# Antibody Fv substitutions against a Lactiplantibacillus plantarum SWIM zinc finger family protein

The site on this SWIM zinc finger family protein from Lactiplantibacillus plantarum posed a problem of mixed chemistry. An antibody Fv had to accommodate both an acidic, aromatic loop and a helix carrying positive and negative charges side by side. All structures and binding effects described here were computed rather than measured.

Target sequence: MDWEDYFPTAIAERGYDYYLQGYVTDLKRTKTQITAMVTGTQDYGVVIDLANGDFHGGACECPYANSHPYCKHMAAVLCQATAADKPASPGLFECGVGP

Starting Fv: VH: QVQLQQSGAEVMKPGASVKISCKGTGYTSTSLRLEWVKQRPGHGLERIGEIGVSVGETNYNEKFRGKATFTADKSSKTAYMQLSSLTSEDSAVYYCARRKIPPGIKVYWGQGTSVTVSS VL: DVLMTQTPLSLPVSLGDQASISCRSSQSLLDSDGNTYLEWYLQKPGQSPKLLIYKVSNRASGVPDRFSGSGSGTDFTLKISRVEAEDLGVYYCFQLWDITGTFGGGTKLEIK

Co-folded model of the target and the binder:
Amino acid sequence: MDWEDYFPTAIAERGYDYYLQGYVTDLKRTKTQITAMVTGTQDYGVVIDLANGDFHGGACECPYANSHPYCKHMAAVLCQATAADKPASPGLFECGVGP
Amino acid sequence: QVQLQQSGAEVMKPGASVKISCKGTGYTSTSLRLEWVKQRPGHGLERIGEIGVSVGETNYNEKFRGKATFTADKSSKTAYMQLSSLTSEDSAVYYCARRKIPPGIKVYWGQGTSVTVSS
Amino acid sequence: DVLMTQTPLSLPVSLGDQASISCRSSQSLLDSDGNTYLEWYLQKPGQSPKLLIYKVSNRASGVPDRFSGSGSGTDFTLKISRVEAEDLGVYYCFQLWDITGTFGGGTKLEIK
Repeated sequence: MDWEDYFPTAIAERGYDYYLQGYVTDLKRTKTQITAMVTGTQDYGVVIDLANGDFHGGACECPYANSHPYCKHMAAVLCQATAADKPASPGLFECGVGP
Repeated sequence: QVQLQQSGAEVMKPGASVKISCKGTGYTSTSLRLEWVKQRPGHGLERIGEIGVSVGETNYNEKFRGKATFTADKSSKTAYMQLSSLTSEDSAVYYCARRKIPPGIKVYWGQGTSVTVSS
Repeated sequence: DVLMTQTPLSLPVSLGDQASISCRSSQSLLDSDGNTYLEWYLQKPGQSPKLLIYKVSNRASGVPDRFSGSGSGTDFTLKISRVEAEDLGVYYCFQLWDITGTFGGGTKLEIK
């Protein structure tokens, strides 16, 4: 699932840092949604909408999401979901393609 | 190998518009997000903004709002930047760049496109 | 957009000297995640810029350990412990705290 093009570079990088810190919990995936909790200033609920298994927007409870369609918490959830969908190839970490 | 190939040098008259391109090759990743950077002689680097090539999502630094317009072609993995109402202040080398995520590992830069505005 | 101010504009050195370059931002680059989003780039003559340091103090891939970054909040420093000929060029700080990231004005490291 490709999602990084939707996110400003600064936001995607913050999301990756949150994922690495283990701040994404309770990730659940259905045919049409991914839901999770993300620890930030507070705990925020995140919903990712899926269309045919592809990223199709979402929502987050954080204040930034009140005025922006894509926040770091959504990026963090997508990092974790992407890692689960594509088991690591030798030397690859699929969320944002690691070293 | 990852490459960003930019279009060739442009010589333009004041008041005209120019469109330059940046094509990404050598990726296995399906996402491509490109930044544009201006460098005038004696003025250093200035970020113009960025575009997500697959989806067309953009942001612009305030100085370039109304000057630069980004577009993209997903199928060819090519980004475009149009500069309008050219003046001598637009004479510069323009770079496209791609930051690899995770951050800090590598930033890939195009070779630069020279734009010269002369009367 | 966040204003980034570098000093000095030009830094003449002899090979083997220590060098120190300062960068100041118009507002804190500390994010709520505890990270500070400040980078350093080097542009050698006739080349594209190259990332040296990210998140204040982390060296990018392939960057020699004679380069070190430090600072917090609004005040940041790049140090080169022993300048080599390959280190000459223009150094830029860059903030990625805002989605509209901005460069500093640059510091030219040159032989005196």

H: and L: mark the binder's heavy and light chains, and unprefixed residue numbers belong to the target. Numbering is sequential along each chain. Each trial was made on the baseline, the best design up to that point, and compared with it.

Trial 1. E to I at position H:50, in CDR-H2, was predicted to be severely damaging. The glutamate had hydrogen-bonded to both the backbone and the side chain of T9. Isoleucine can make neither bond, which probably explains the result, although the variant could not be placed reliably on the target.

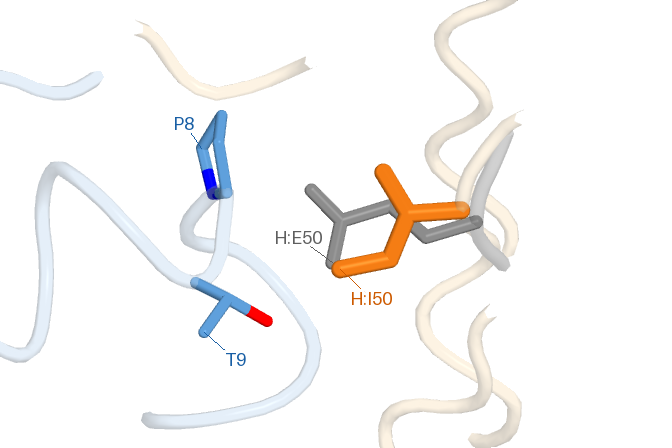
E to I at H:50, laid onto the baseline pose near P8 and T9, with the old side chain gray, the new one orange and target residues blue. The close-ups each come from a single predicted structure, whose polar contacts are dashed; the text counts only contacts that most of the models share.

Trial 2. In CDR-H1, R to Y at position H:33 was also predicted to be highly damaging. The arginine had hydrogen-bonded to the backbone of D5 and F7 and rested against F7. The variant's binding geometry was uncertain, but a broad, rigid ring may fit poorly where a flexible chain had been.

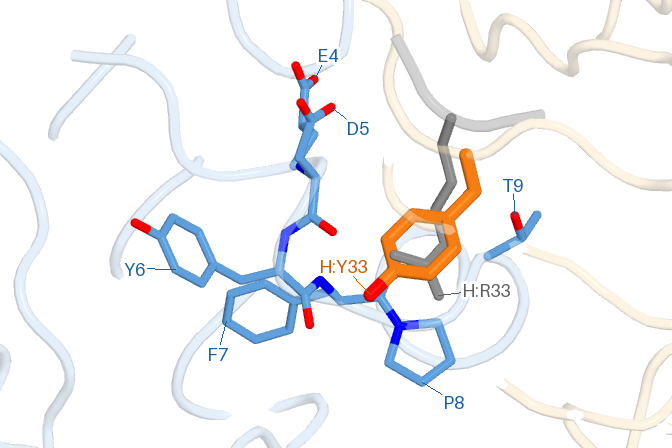
R to Y at H:33, laid onto the baseline pose beside target residues E4 to T9.

Trial 3. Changing Y to D at position L:37, in CDR-L1, was predicted to be damaging. The tyrosine had lain against R14 and hydrogen-bonded to D17. No dependable pose emerged, but aspartate presumably lacked the ring's reach and brought negative charge toward E13 and D17.

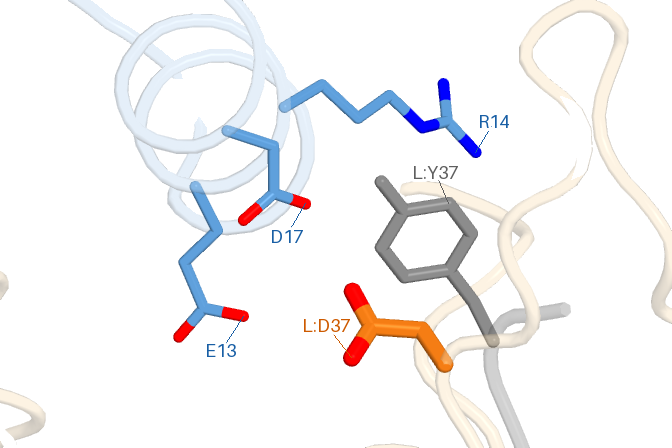
Y to D at L:37, with E13, R14 and D17.

Trial 4. L to D at position H:32, in CDR-H1, together with Y to N at position L:37, was predicted to be damaging. The backbone of H:L32 had bonded to D5, and the new contacts could not be established. Either an acid near D5 or the loss of the tyrosine's contacts with R14 and D17 could have been responsible.

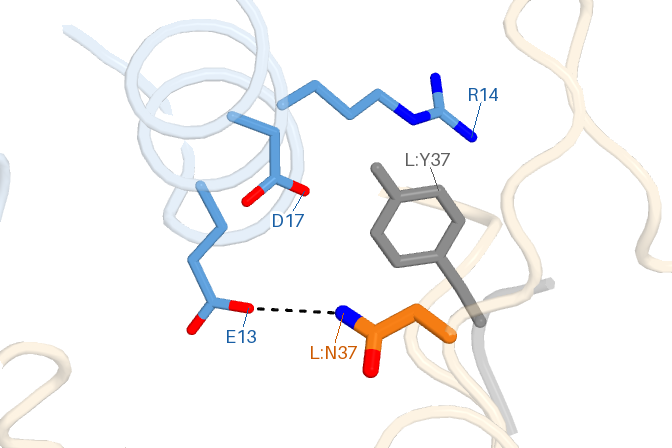
Y to N at L:37, with E13, R14 and D17.

Trial 5. R to M at position H:33 was predicted to be advantageous and entered the baseline. Methionine settled against D5, giving up the arginine's hydrogen bonds and its contact with F7. A backbone bond to D5 shifted from H:L32 to H:V53, and H:P103 lost contact with E13 and Y16. Taken with the tyrosine result, this suggested that the position suited a slender, flexible side chain and did not need a charge.

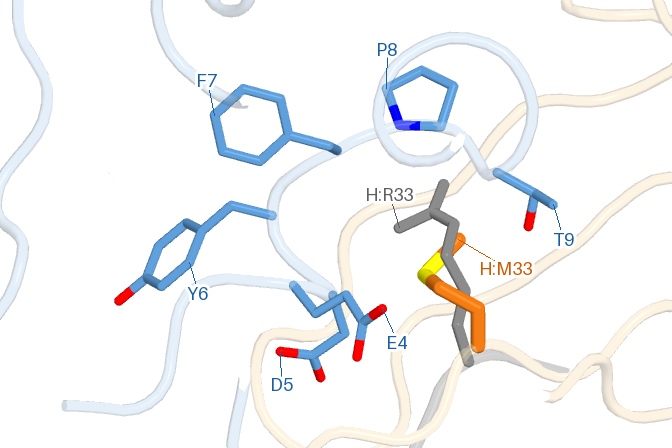
R to M at H:33, with target residues E4 to T9.

Trial 6. The combination of E to Q at position H:50 and N to H at position L:35, in CDR-L1, was predicted to be damaging. The original residues had hydrogen-bonded to T9 and D17, respectively, and the variant had no trustworthy pose. Glutamine is a weaker hydrogen-bond acceptor than glutamate, and histidine is bulkier than asparagine, so either could have contributed.

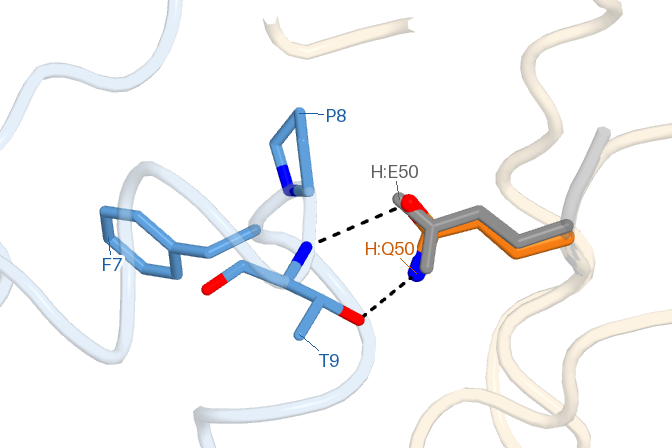
E to Q at H:50, with F7, P8 and T9.

Trial 7. S to P at position H:29, in CDR-H1, with G to D at position H:52, in CDR-H2, was predicted to be very damaging. The serine had only grazed D2 and G98, and the glycine had only grazed D5. The variant's placement remained unresolved. Proline may have distorted its loop, or aspartate may have crowded and repelled D5.

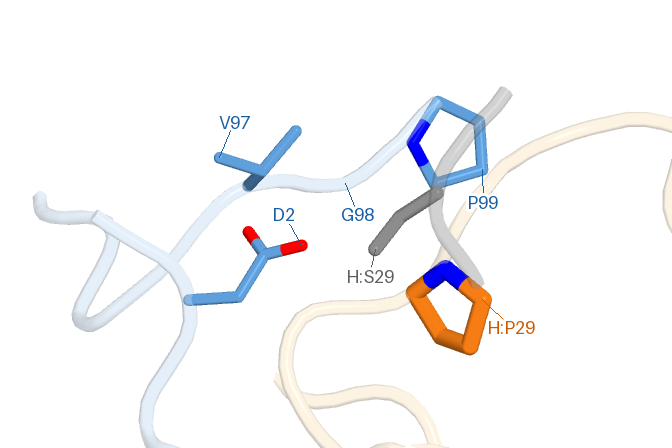
S to P at H:29, laid onto the baseline pose near D2, V97, G98 and P99.

Trial 8. S to Y at position H:54, in CDR-H2, and D to E at position L:33, in CDR-L1, were together predicted to be damaging. H:54 kept its backbone bond to D5. The longer acid at L:33 escaped the like charge of D17, added a hydrogen bond to its Y18 contact and reached Y23. However, L:D31 lost its packing and salt bridge with R14, and H:V53 lost its bond to D5. These losses may have outweighed the gains, though neither substitution was tested alone.

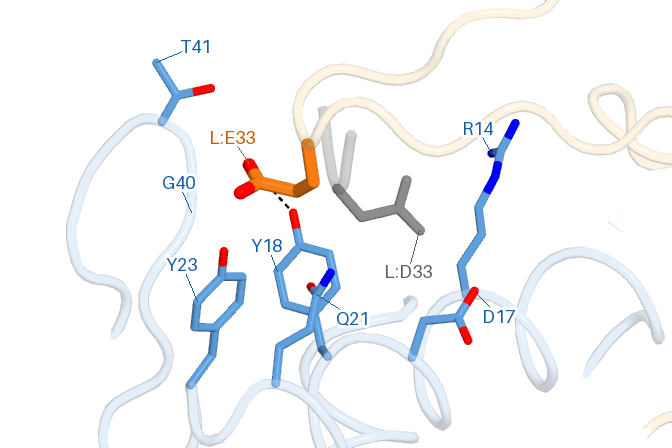
D to E at L:33, with nearby residues including R14, D17, Y18 and Y23.

Trial 9. W to L at position L:97, in CDR-L3, was predicted to be tolerated, and the baseline stayed as it was. Both residues bonded to R14 through their backbone, which suggested that the indole ring contributed little. L:I99 lost its contact with I11 at no evident cost.

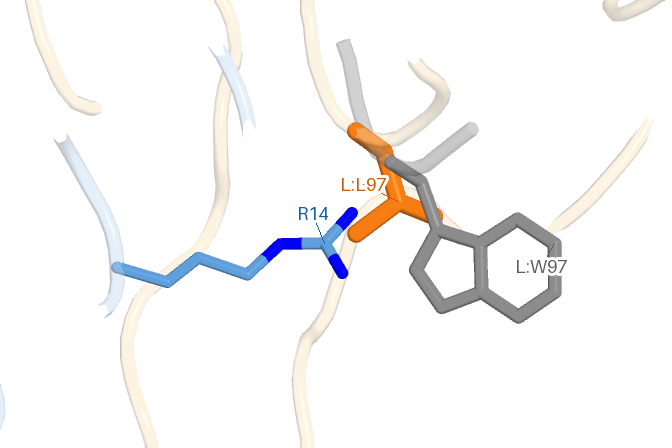
W to L at L:97, with R14.

Trial 10. In CDR-H3, P to F at position H:102 was predicted to be tolerated, with no gain to carry forward. Proline had rested on Y16, whereas phenylalanine met F93. One nonpolar contact apparently compensated for the other.

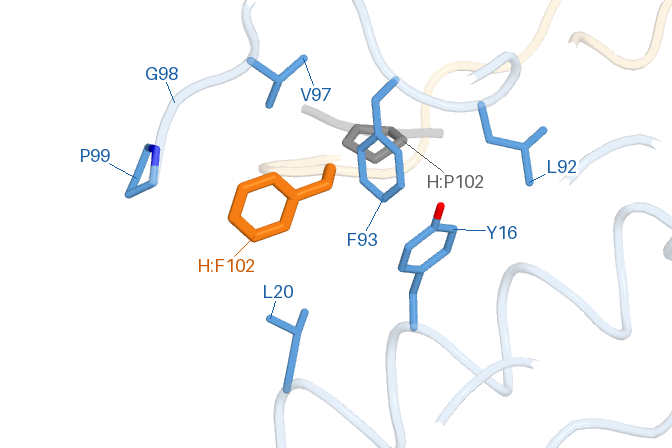
P to F at H:102, with nearby residues including Y16 and F93.

Trial 11. V to T at position H:55, in CDR-H2, was predicted to be strongly advantageous, and the variant became the baseline. Threonine kept the valine's packing on D5 and Y6 and its backbone bond to D5, while its hydroxyl added a bond to the D5 backbone. Elsewhere, H:S31 bonded to the E4 backbone and H:V2 met P99. The likely benefit was an extra hydrogen bond with almost no change in shape.

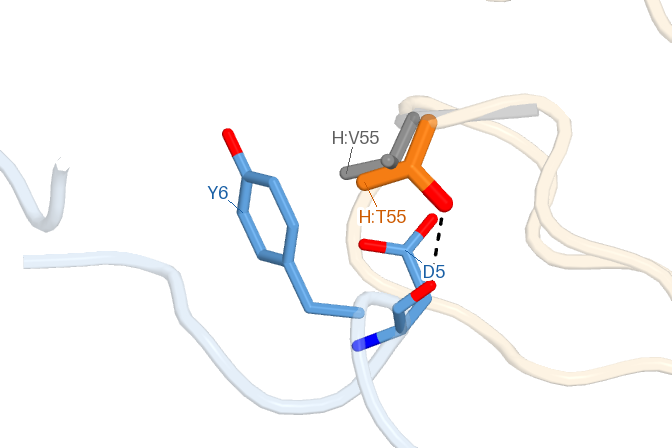
V to T at H:55, with D5 and Y6.

Trial 12. S to R at position H:31, in CDR-H1, combined with D to K at position L:31, in CDR-L1, was predicted to be severely damaging. The serine had touched D2 and hydrogen-bonded to D5 and to the E4 and D5 backbone. Arginine leaned on E4 and had only a backbone-to-backbone bond with D5. At L:31, salt bridges to R14 and K72 gave way to a positive charge beside R14. Both changes looked unfavorable, but their shares could not be separated.

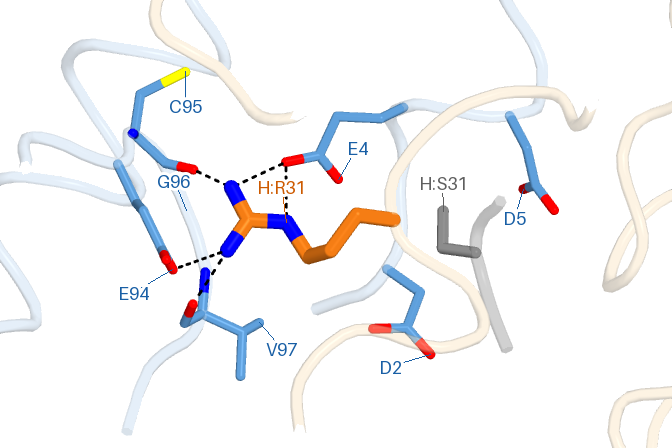
S to R at H:31, with nearby residues including D2, E4 and D5.

Trial 13. W to N at position L:97 was predicted to be tolerated and was not retained. The backbone bond to R14 survived again, supporting a minor role for this side chain. Nearby, L:D33 took over the interaction with K72 from L:D31 and L:S32.

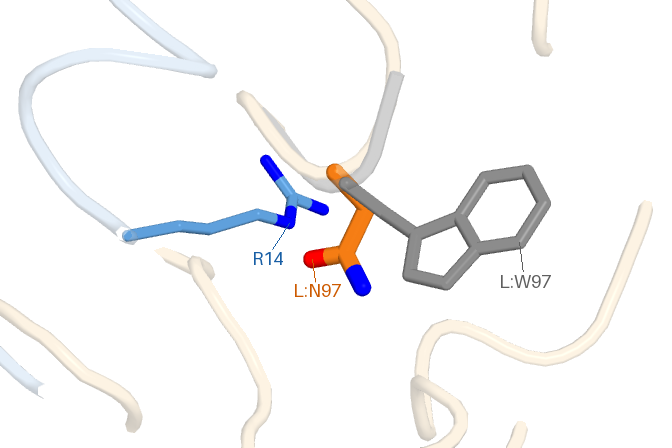
W to N at L:97, with R14.

Trial 14. The pair of L to V at position H:32 and E to L at position H:57, in CDR-H2, was predicted to be tolerated, leaving the baseline unchanged. H:32 still only brushed D5. Where glutamate had touched Y6, leucine also reached F7, P8 and Y70. That wider nonpolar contact brought no net gain, perhaps because packing of H:V2 on P99 and H:E50 on T9 was lost.

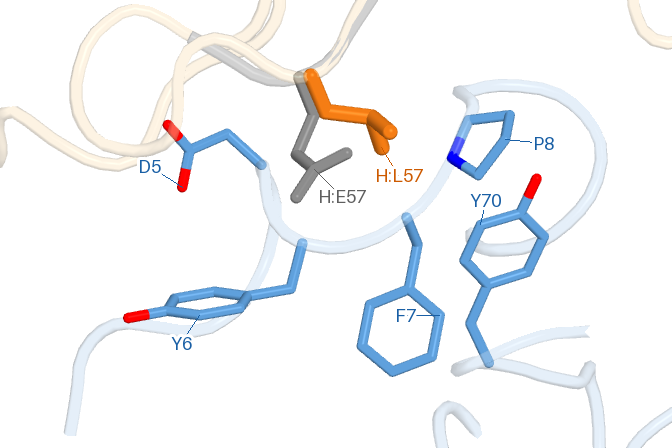
E to L at H:57, with D5, Y6, F7, P8 and Y70.

Trial 15. D to E at position L:31 was predicted to be tolerated but was not adopted. Glutamate kept the packing on R14 and the salt bridges to R14 and K72, so charge seemed to matter more than length. The H:K100 salt bridge to E94 and the L:L96 backbone bond to R14 disappeared without a clear penalty.

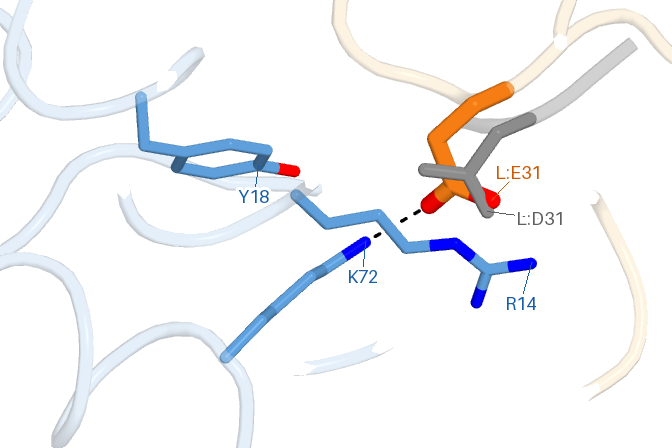
D to E at L:31, with R14, Y18 and K72.

Trial 16. Two CDR-H3 substitutions, R to K at position H:99 and G to E at position H:104, were jointly predicted to be advantageous, and both joined the baseline. Lysine, like arginine, touched T9 and formed a salt bridge with E13. Neither residue at H:104 made a persistent target contact. The contacts did not explain the gain, and neither substitution could be credited alone.

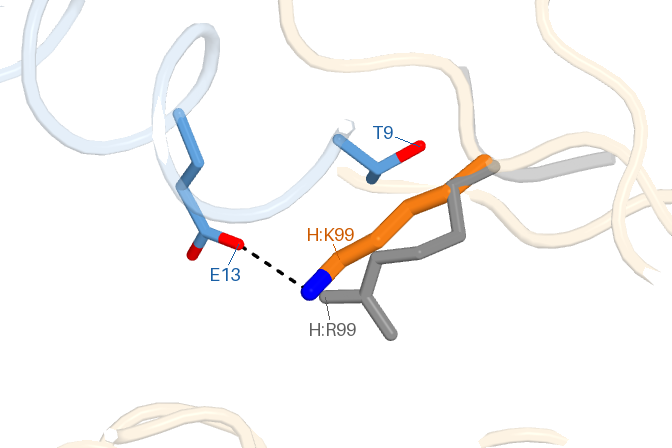
R to K at H:99, with T9 and E13.

Trial 17. S to G at position H:31 was predicted to be damaging. The serine's hydrogen bonds to E4 and D5 and its packing on D2 dwindled to glancing contacts. Its small hydroxyl-bearing side chain probably helped to hold the acidic loop.

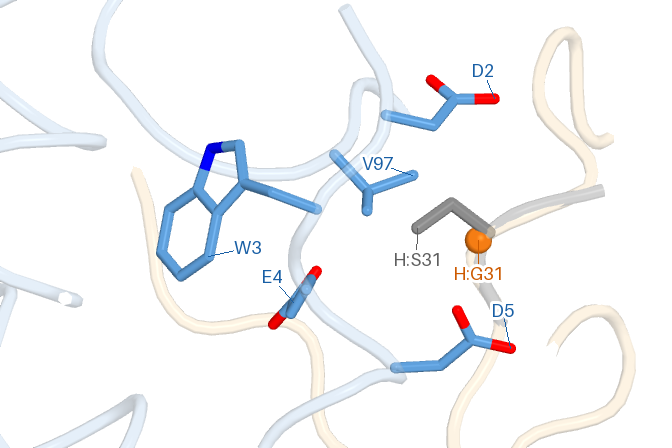
S to G at H:31, with D2, W3, E4, D5 and V97.

Trial 18. Reverting T to V at position H:55 was predicted to be damaging. Valine still lay against D5 and Y6, but the hydrogen bonds to D5 vanished and H:E57 lost contact with Y6. This supported the inference that the hydroxyl was the useful feature.

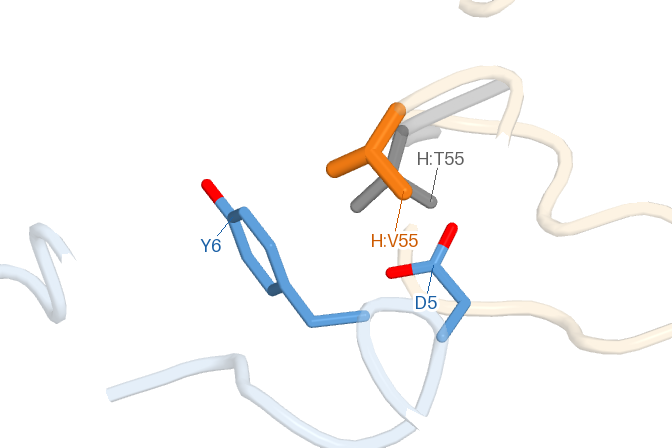
T to V at H:55, with D5 and Y6.

The best design came from trial 16 and carried R to M at H:33, V to T at H:55, R to K at H:99 and G to E at H:104. It was predicted to be far better than the starting Fv, and its interface was modelled with confidence.

Final Fv: VH: QVQLQQSGAEVMKPGASVKISCKGTGYTSTSLMLEWVKQRPGHGLERIGEIGVSTGETNYNEKFRGKATFTADKSSKTAYMQLSSLTSEDSAVYYCARKKIPPEIKVYWGQGTSVTVSS VL: DVLMTQTPLSLPVSLGDQASISCRSSQSLLDSDGNTYLEWYLQKPGQSPKLLIYKVSNRASGVPDRFSGSGSGTDFTLKISRVEAEDLGVYYCFQLWDITGTFGGGTKLEIK

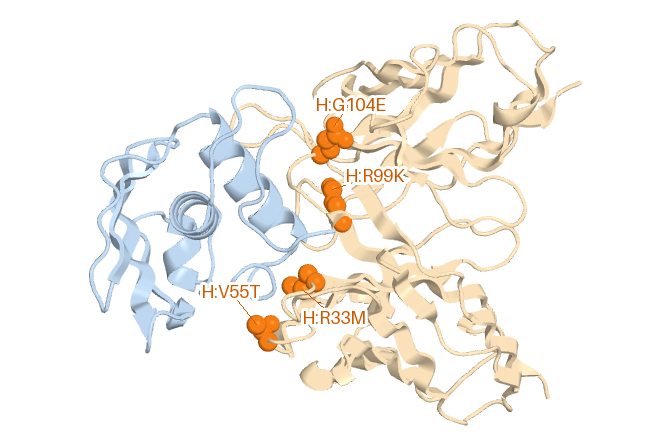
The final complex, with the target pale blue, the binder pale orange and side chains that differ from the start shown as orange spheres.

Along the acidic loop, the predictions favored small hydroxyl side chains, H:S31 and H:T55, bonding to E4 and D5, with a flexible methionine at H:33. Along the helix, they favored H:E50 bonding to T9 and L:Y37 spanning R14 and D17. They were also consistent with a positive residue at H:99 facing E13 and either acid at L:31 facing R14 and K72. H:K99 and H:E104 were supported only as a pair, while L:97 and H:102 accepted the replacements tried.

The predictions argued against removing the hydroxyl at H:31 or H:55, placing tyrosine at H:33, making H:50 nonpolar or shortening L:37 to aspartate. On the weaker evidence of paired substitutions, they also discouraged a positive charge beside R14 and new acids near D5.